Designing a nanobody against a SnoaL-like domain

How does a binder hold on to a surface that is mostly polar? The site on this SnoaL-like domain-containing protein from Lentilactobacillus is largely helical, and it mixes acids, amides, histidines and a lysine with a few hydrophobic side chains. Water already serves the polar groups well, so a binder has to offer well-placed partners and a close fit.

Target sequence: MSEKEQTINQYFQLSDQASKSQAALHSIIELFADDAEIFGATGETCAGTKAITNFFTDFFNRNVKLKHLCHVFMADNHYKAEWAVSGQKKTGDLFALHGYDTYEFDSTNHIKYLKVTIAN

Starting design, a 120-residue nanobody: QVQLQESGGGLVQPGGSLRLSCTASESKFIIDTMGWYRQISGKERELVARINMLSGEPDYSDSVKGRFTITRDNTKNTVYLQMNSLKRGDTAVYYCNAILSKRGKTLDIWGQGTQVTVSS

The predicted pose of the binder on its target:
């Protein structure tokens, strides 16, 4: 398993913990390059450590439980993940989503680019 | 280098109010906590209030509970200390403190201090 595949698998493992663990939330943010960009499924974009910190902090603070399944693969010269998540928001609402991520990495094995797409 | 920009403070009568603010400069580091310590003349520096910048959980010294409120604005890397029902015993130099970390590196940084004087 490549370092990049290991990083993506770690991202999903930490995502299942970050709503209940500040150490996991901190660790997710640290997977990203200092100048990384995230393009979210609803059109939100963020760049750099402050914006990425706020993005993940807001997301995980809204949720009480998350459970992901993922499959990491290569396509179009990018690392990608197909994922499914079930979750519960702090409001009590349950949800389930299916989607795809596209990743790029910098030379130090940090995520430089993440694009999230929700599947139908 | 991360720097703290402090503002607020001054002279107020007993029972009055003041609001302190502290802003951390932009950096690659994640801000873990921010808050204030104070140094009353002839005493060691003591905690007043601090806030976890990821969870939003505040921590107050017993001497200020119910009178002081700490809040955060993560979009500005800023914390505010609302100081109500001020007493002569609150006269001190108030120092902003921030703890930042990333990838095993920790920074413990201090502001230059802001004089608060409670006097009739």
């Amino acid at each position: 398993m490549s370092e990049k595949e290991q990083t993506i698998n770690q991202y999903f493992q930490l995502s299942d913990q970050a709503s209940k663990s500040q150490a996991a939330l901190h660790s997710i943010i640290e997977l990203f390059a200092d100048d990384a960009e995230i393009f979210g499924a609803t059109g939100e974009t963020c760049a750099g450590t402050k914006a990425i910190t706020n993005f993940f902090t807001d997301f995980f603070n809204r949720n009480v439980k998350l459970k992901h399944l993922c499959h990491v693969f290569m396509a179009d010269n990018h690392y990608k993940a197909e994922w499914a998540v079930s979750g519960q928001k702090k409001t009590g609402d349950l949800f389930a989503l299916h989607g795809y991520d596209t990743y790029e990495f910098d030379s130090t094995n940090h995520i430089k680019y993440l694009k999230v797409t929700i599947a139908n | 280098q991360v720097q703290l920009q402090e503002s607020g403070g001054g002279l107020v009568q007993p029972g009055g109010s003041l609001r302190l603010s502290c802003t951390a400069s932009e950096s690659k580091f994640i801000i873990d906590t921010m808050g204030w310590y104070r140094q009353i003349s002839g005493k060691e520096r003591e905690l007043v209030a601090r806030i976890n910048m990821l969870s939003g959980e505040p921590d107050y010294s017993d001497s200020v509970k119910g009178r002081f409120t700490i809040t955060r604005d993560n979009t500005k890397n800023t914390v505010y200390l609302q100081m109500n029902s001020l007493k002569r015993g609150d006269t001190a130099v108030y120092y902003c403190n921030a703890i930042l970390s990333k990838r095993g590196k920790t920074l413990d940084i201090w502001g230059q201090g802001t004089q608060v004087t409670v006097s009739s």

Residues are numbered sequentially along each chain, not by an antibody scheme. The structures and outcomes here are all computed, and no binding has been measured.

Round 1 makes the edit R103Y in CDR3. The binder's Arg103 forms a salt bridge with the target's Asp34, lies against Glu30 and His110, and hydrogen bonds to Glu30, His110 and the Phe32 backbone. Is the variant predicted to bind at least as well as the starting design?

Result: Yes, and it surpasses it, so R103Y is kept. Tyrosine gives up the salt bridge and the Phe32 bond but retains the packing and hydrogen bonds with Glu30 and His110. Elsewhere, the binder's Leu54, Ser55 and Arg72 gain contacts with the target's His26, Gln22 and Asn61, respectively. The ring may seat the whole nanobody better.

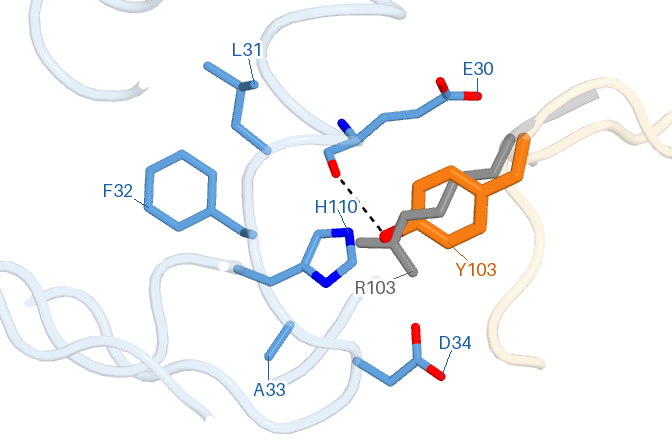
R103Y near the target's Glu30, Asp34 and His110, with the old side chain gray, the new one orange and target residues blue. In every panel, a dashed line is a polar contact in that particular model; the text goes by what most predictions agree on, which may be fewer bonds.

Round 2 tries I30L in CDR1, where the binder's Ile30 rests against the target's His26 and Ile29. Which is predicted to bind more tightly, the variant or the best design so far?

Result: The best design so far, by a wide margin. The variant cannot be placed reliably on the target. Leucine is the same size as isoleucine but branches farther from the backbone, which suggests that shape matters here.

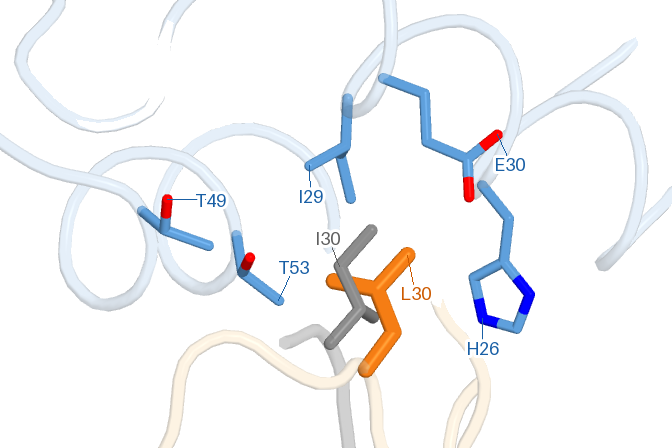
I30L beside the target's His26, Ile29 and Glu30.

Round 3 tries S101I in CDR3. The binder's Ser101 hydrogen bonds to the target's His26 through both backbone and side chain. Is the variant a predicted improvement?

Result: No, it is a large step backward, with no dependable binding arrangement. Isoleucine removes the hydroxyl and adds bulk, and either change could disrupt the pairing with the histidine.

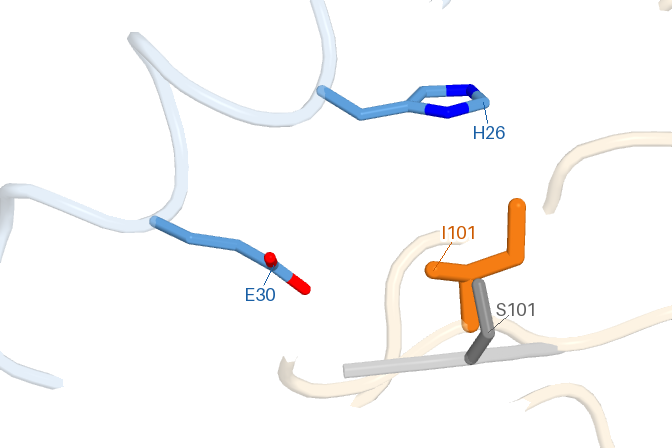
S101I with the target's His26 and Glu30.

Round 4 tries I30F, replacing the binder's isoleucine that touches the target's His26 and Ile29. Is this likely to harm predicted binding?

Result: Yes, severely. The model finds no convincing way to dock the variant. Leucine and phenylalanine are both hydrophobic, so the position probably depends on isoleucine's compact, beta-branched shape.

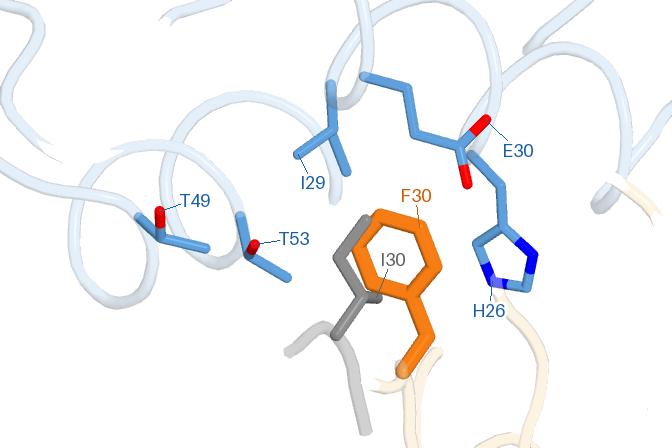
I30F near the target's His26, Ile29 and Thr53.

Round 5 tries L54V in CDR2. The binder's Leu54 touches the target's His26, and its backbone hydrogen bonds to Asn61. In predicted binding, is this an improvement or a regression?

Result: A large regression, leaving the variant's position on the target uncertain. Valine is a carbon shorter and may not reach the surface that leucine covers.

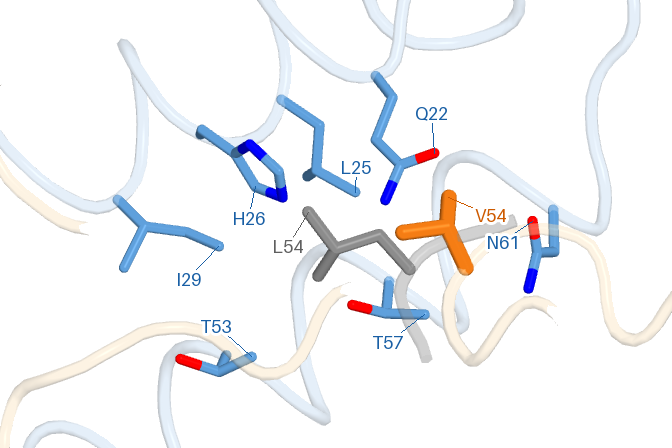
L54V with the target's Leu25, His26 and Asn61.

Round 6 tries F29R in CDR1, where the binder's Phe29 only grazes the target's Thr49. Is the variant expected to match or beat the best design so far?

Result: No, it falls far short, and no reliable complex emerges. So faint a contact does not explain the loss. Phenylalanine may support the loop itself, in a place that tolerates charge poorly.

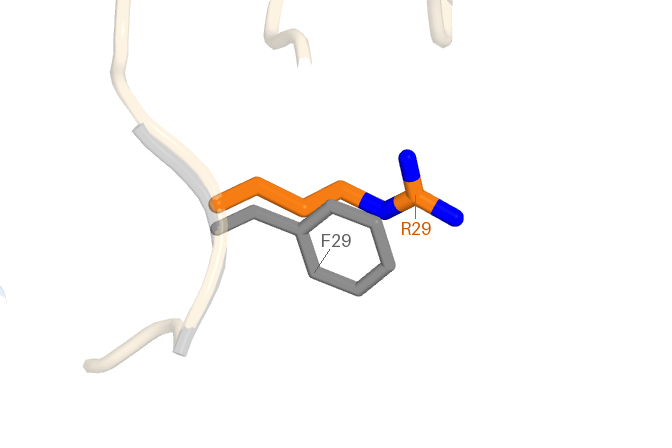
F29R, with no target residue near enough to be drawn.

Round 7 tries K102R in CDR3. The binder's Lys102 lies against the target's Glu30, forms a salt bridge with Asp34 and hydrogen bonds to Thr49. Which has the tighter predicted binding, the variant or the best design so far?

Result: The variant, so K102R joins R103Y. Arginine keeps the Asp34 and Thr49 links, adds a salt bridge with Glu30, and hydrogen bonds to the target's backbone at Ile29 and Phe32. Its broad guanidinium group can serve more acceptors than lysine's amine, which probably explains the gain.

The neighbors adjust too. The binder's Ile30 now touches the target's Glu30, and Ser101 loses its backbone bond to His26. The binder's Tyr103 trades its hydrogen bonds to His110 and the Glu30 backbone for one to the Phe32 backbone.

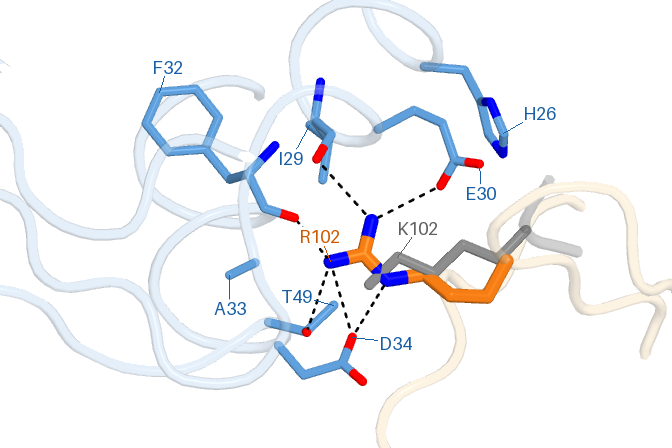
K102R among the target's Ile29, Glu30, Phe32, Asp34 and Thr49.

Round 8 tries R102E, replacing the binder's arginine that links the target's Glu30, Asp34, Thr49 and nearby backbone. Does this improve predicted binding?

Result: No, it is a major setback, and the model cannot settle on a bound arrangement. Glutamate would bring negative charge to the target's acids and has no side-chain donor for the backbone carbonyls. Repulsion and lost hydrogen bonds are the likely causes.

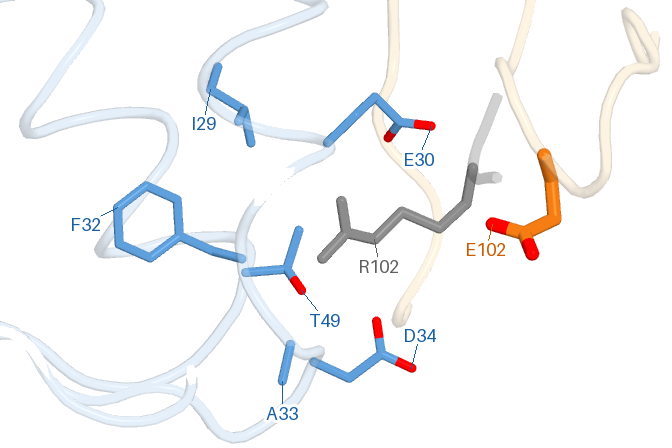
R102E, laid onto the earlier design's pose, near the target's Glu30, Asp34 and Thr49.

Round 9 tries Y103V. The binder's Tyr103 lies against the target's Glu30 and His110, and hydrogen bonds to Glu30 and the Phe32 backbone. Is the edit expected to harm binding?

Result: Yes, greatly, and the variant's placement is unreliable. Both arginine and tyrosine offer a long reach, a flat face and a hydrogen-bonding tip. Valine has none of these, which may be why it cannot stand in.

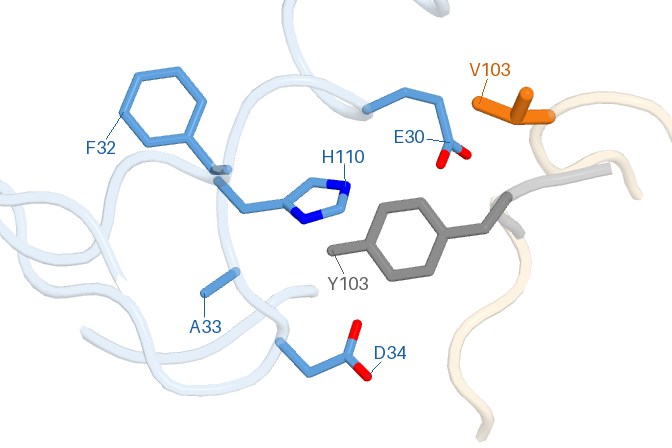
Y103V beside the target's Glu30, Phe32 and His110.

Round 10 tries K28Y in CDR1, where the binder's Lys28 rests against the target's Asp34. Does the model see an improvement or a regression?

Result: Neither. The variant performs on par and is not adopted. Tyrosine still touches Asp34, and its backbone gains a hydrogen bond to the target's Thr49. The lysine forms no salt bridge here, so its charge seems dispensable.

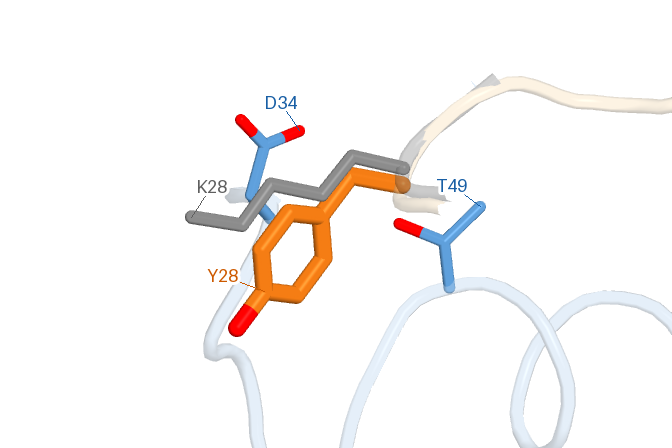
K28Y with the target's Asp34 and Thr49.

Round 11 tries F29M, at the binder's phenylalanine that brushes the target's Thr49. Is predicted binding at least as good as that of the best design so far?

Result: Yes, it about matches it, though Phe29 stays. Methionine makes no lasting target contact, and the binder's Glu26 loses its packing against the target's Lys50. Tolerance of methionine but not arginine fits a hydrophobic role within the nanobody.

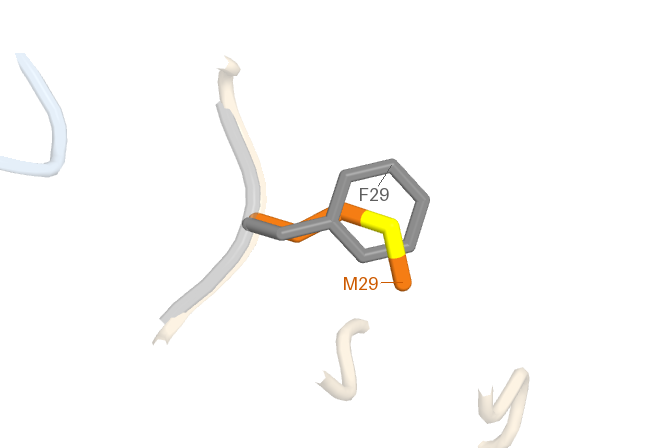
F29M, with no target residue close enough to show.

Round 12 tries S55G in CDR2, where the binder's Ser55 lightly contacts the target's Gln22 and Asn61. Which does the model favor for binding, the variant or the best design so far?

Result: The variant, and S55G is carried forward. The glycine backbone hydrogen bonds to Gln22, and the binder's Leu54 now reaches Gln22 too, although Arg72 loses its bond to Asn61. Glycine's small size and backbone freedom may let the loop settle closer to the helix.

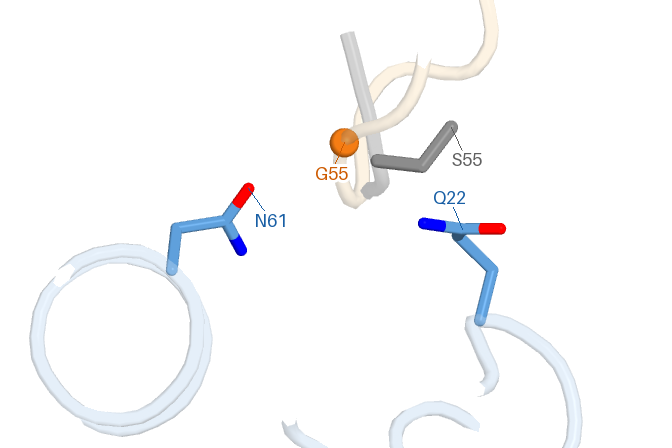
S55G near the target's Gln22 and Asn61.

Round 13 tries L54R. The binder's Leu54 now nestles against the target's Gln22, Leu25 and His26, with its backbone bonded to Asn61. Is the variant expected to bind better?

Result: No, it is a long step backward. Arginine keeps Leu25, His26 and the Asn61 bond but exchanges Gln22 for Thr57, while the binder's Ile30 loses the target's Glu30. The charge finds no salt bridge and probably suits this partly hydrophobic patch poorly.

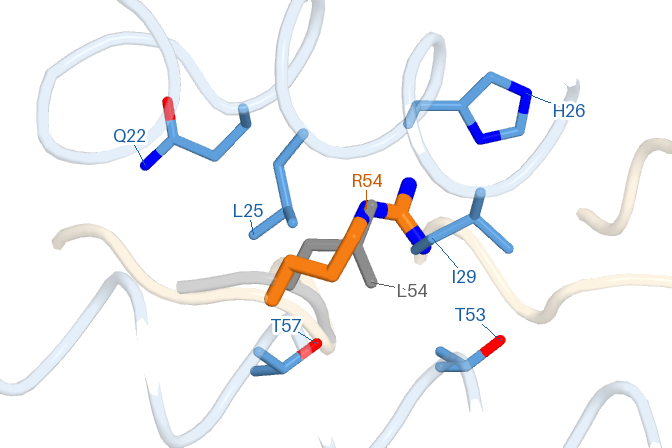
L54R with the target's Gln22, Leu25, His26 and Thr57.

Round 14 tries L54V on the current design, where the binder's leucine touches the target's Gln22, Leu25 and His26 and bonds to Asn61. Is the edit likely to hurt predicted binding here?

Result: Yes, badly. Valine touches only Leu25, the Asn61 bond disappears, and the binder's Ile30 loses the target's Glu30. This supports the idea that valine is too short for the patch.

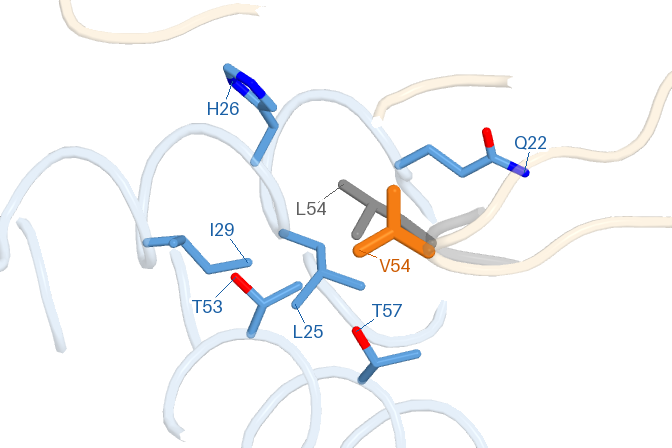
L54V near the target's Gln22, Leu25 and His26.

Round 15 tries N52S in CDR2, where the binder's Asn52 leans on the target's Gln22. For computed binding, is this an improvement or a regression?

Result: Neither. The designs are about level, and Asn52 is retained. Serine only skims Gln22, so this side-chain contact appears to contribute little.

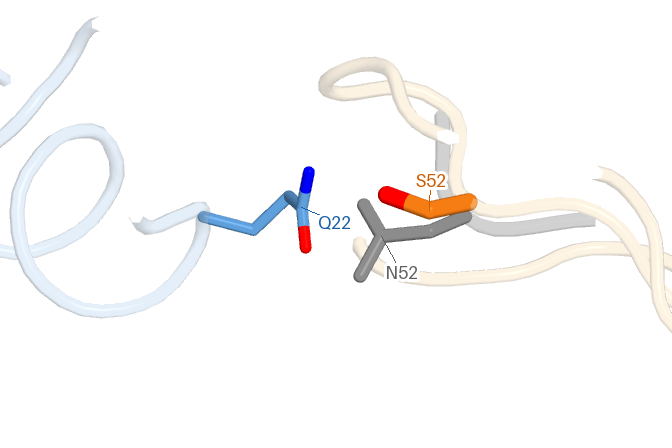
N52S beside the target's Gln22.

Round 16 tries G55P. The binder's Gly55 hydrogen bonds through its backbone to the target's Gln22. Is the variant predicted to do at least as well as the best design so far?

Result: No, it falls far below it. Proline touches the target's Thr57 in place of Gln22, and the binder's Leu54 loses its bond to Asn61. Proline has a rigid ring and no backbone NH, so it probably prevents the loop shape that glycine allows.

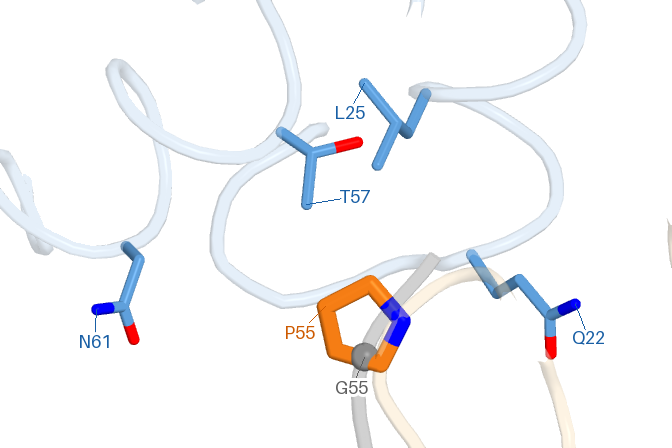
G55P with the target's Gln22, Thr57 and Asn61.

Round 17 tries L54Y, at the binder's leucine that contacts the target's Gln22, Leu25, His26 and Asn61. Which is expected to bind more tightly, the variant or the best design so far?

Result: The best design so far, though by less than against valine or arginine. Tyrosine keeps leucine's contacts and adds a hydrogen bond to His26, while the binder's Asn52 gains one to Gln22. However, the binder's Ile30 loses the target's His26 and Glu30, and the binder's Asp32 loses its bond to His26. The larger ring seems to fit at CDR1's expense.

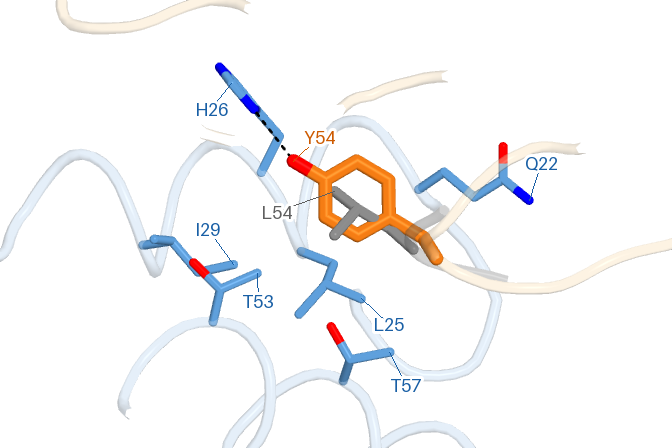
L54Y among the target's Gln22, Leu25 and His26.

The best design overall carries R103Y, K102R and S55G. It is predicted to bind far better than the starting design, with a confidently modelled interface.

Final sequence: QVQLQESGGGLVQPGGSLRLSCTASESKFIIDTMGWYRQISGKERELVARINMLGGEPDYSDSVKGRFTITRDNTKNTVYLQMNSLKRGDTAVYYCNAILSRYGKTLDIWGQGTQVTVSS

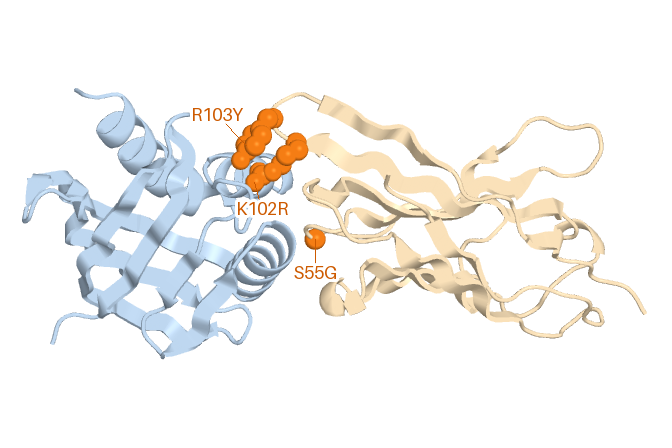
The final complex, with the target pale blue, the binder pale orange and side chains that differ from the start as orange spheres.

What does this target want from a binder? At its acidic Glu30 and Asp34, the predictions favor a positive hydrogen-bond donor at binder position 102, with arginine ahead of lysine. Next door at 103 they favor tyrosine, lying against the target's Glu30 and His110.

Around the target's His26, they favor isoleucine at binder position 30 and a small polar serine at 101. Toward the target's Gln22, Leu25 and Asn61, they favor leucine at 54 followed by a flexible glycine at 55. The binder's Asp32 bond to His26 and its Glu26 salt bridge with the target's Lys50 persist, but neither residue is tested. Binder positions 28 and 52 each tolerate the substitution tried, and 29 accepts another hydrophobic residue.

The predictions argue against an acid at binder position 102, valine at 103, leucine or phenylalanine at 30, and isoleucine at 101. They also disfavor arginine at 29, proline at 55, and a shorter, charged or bulkier side chain at 54.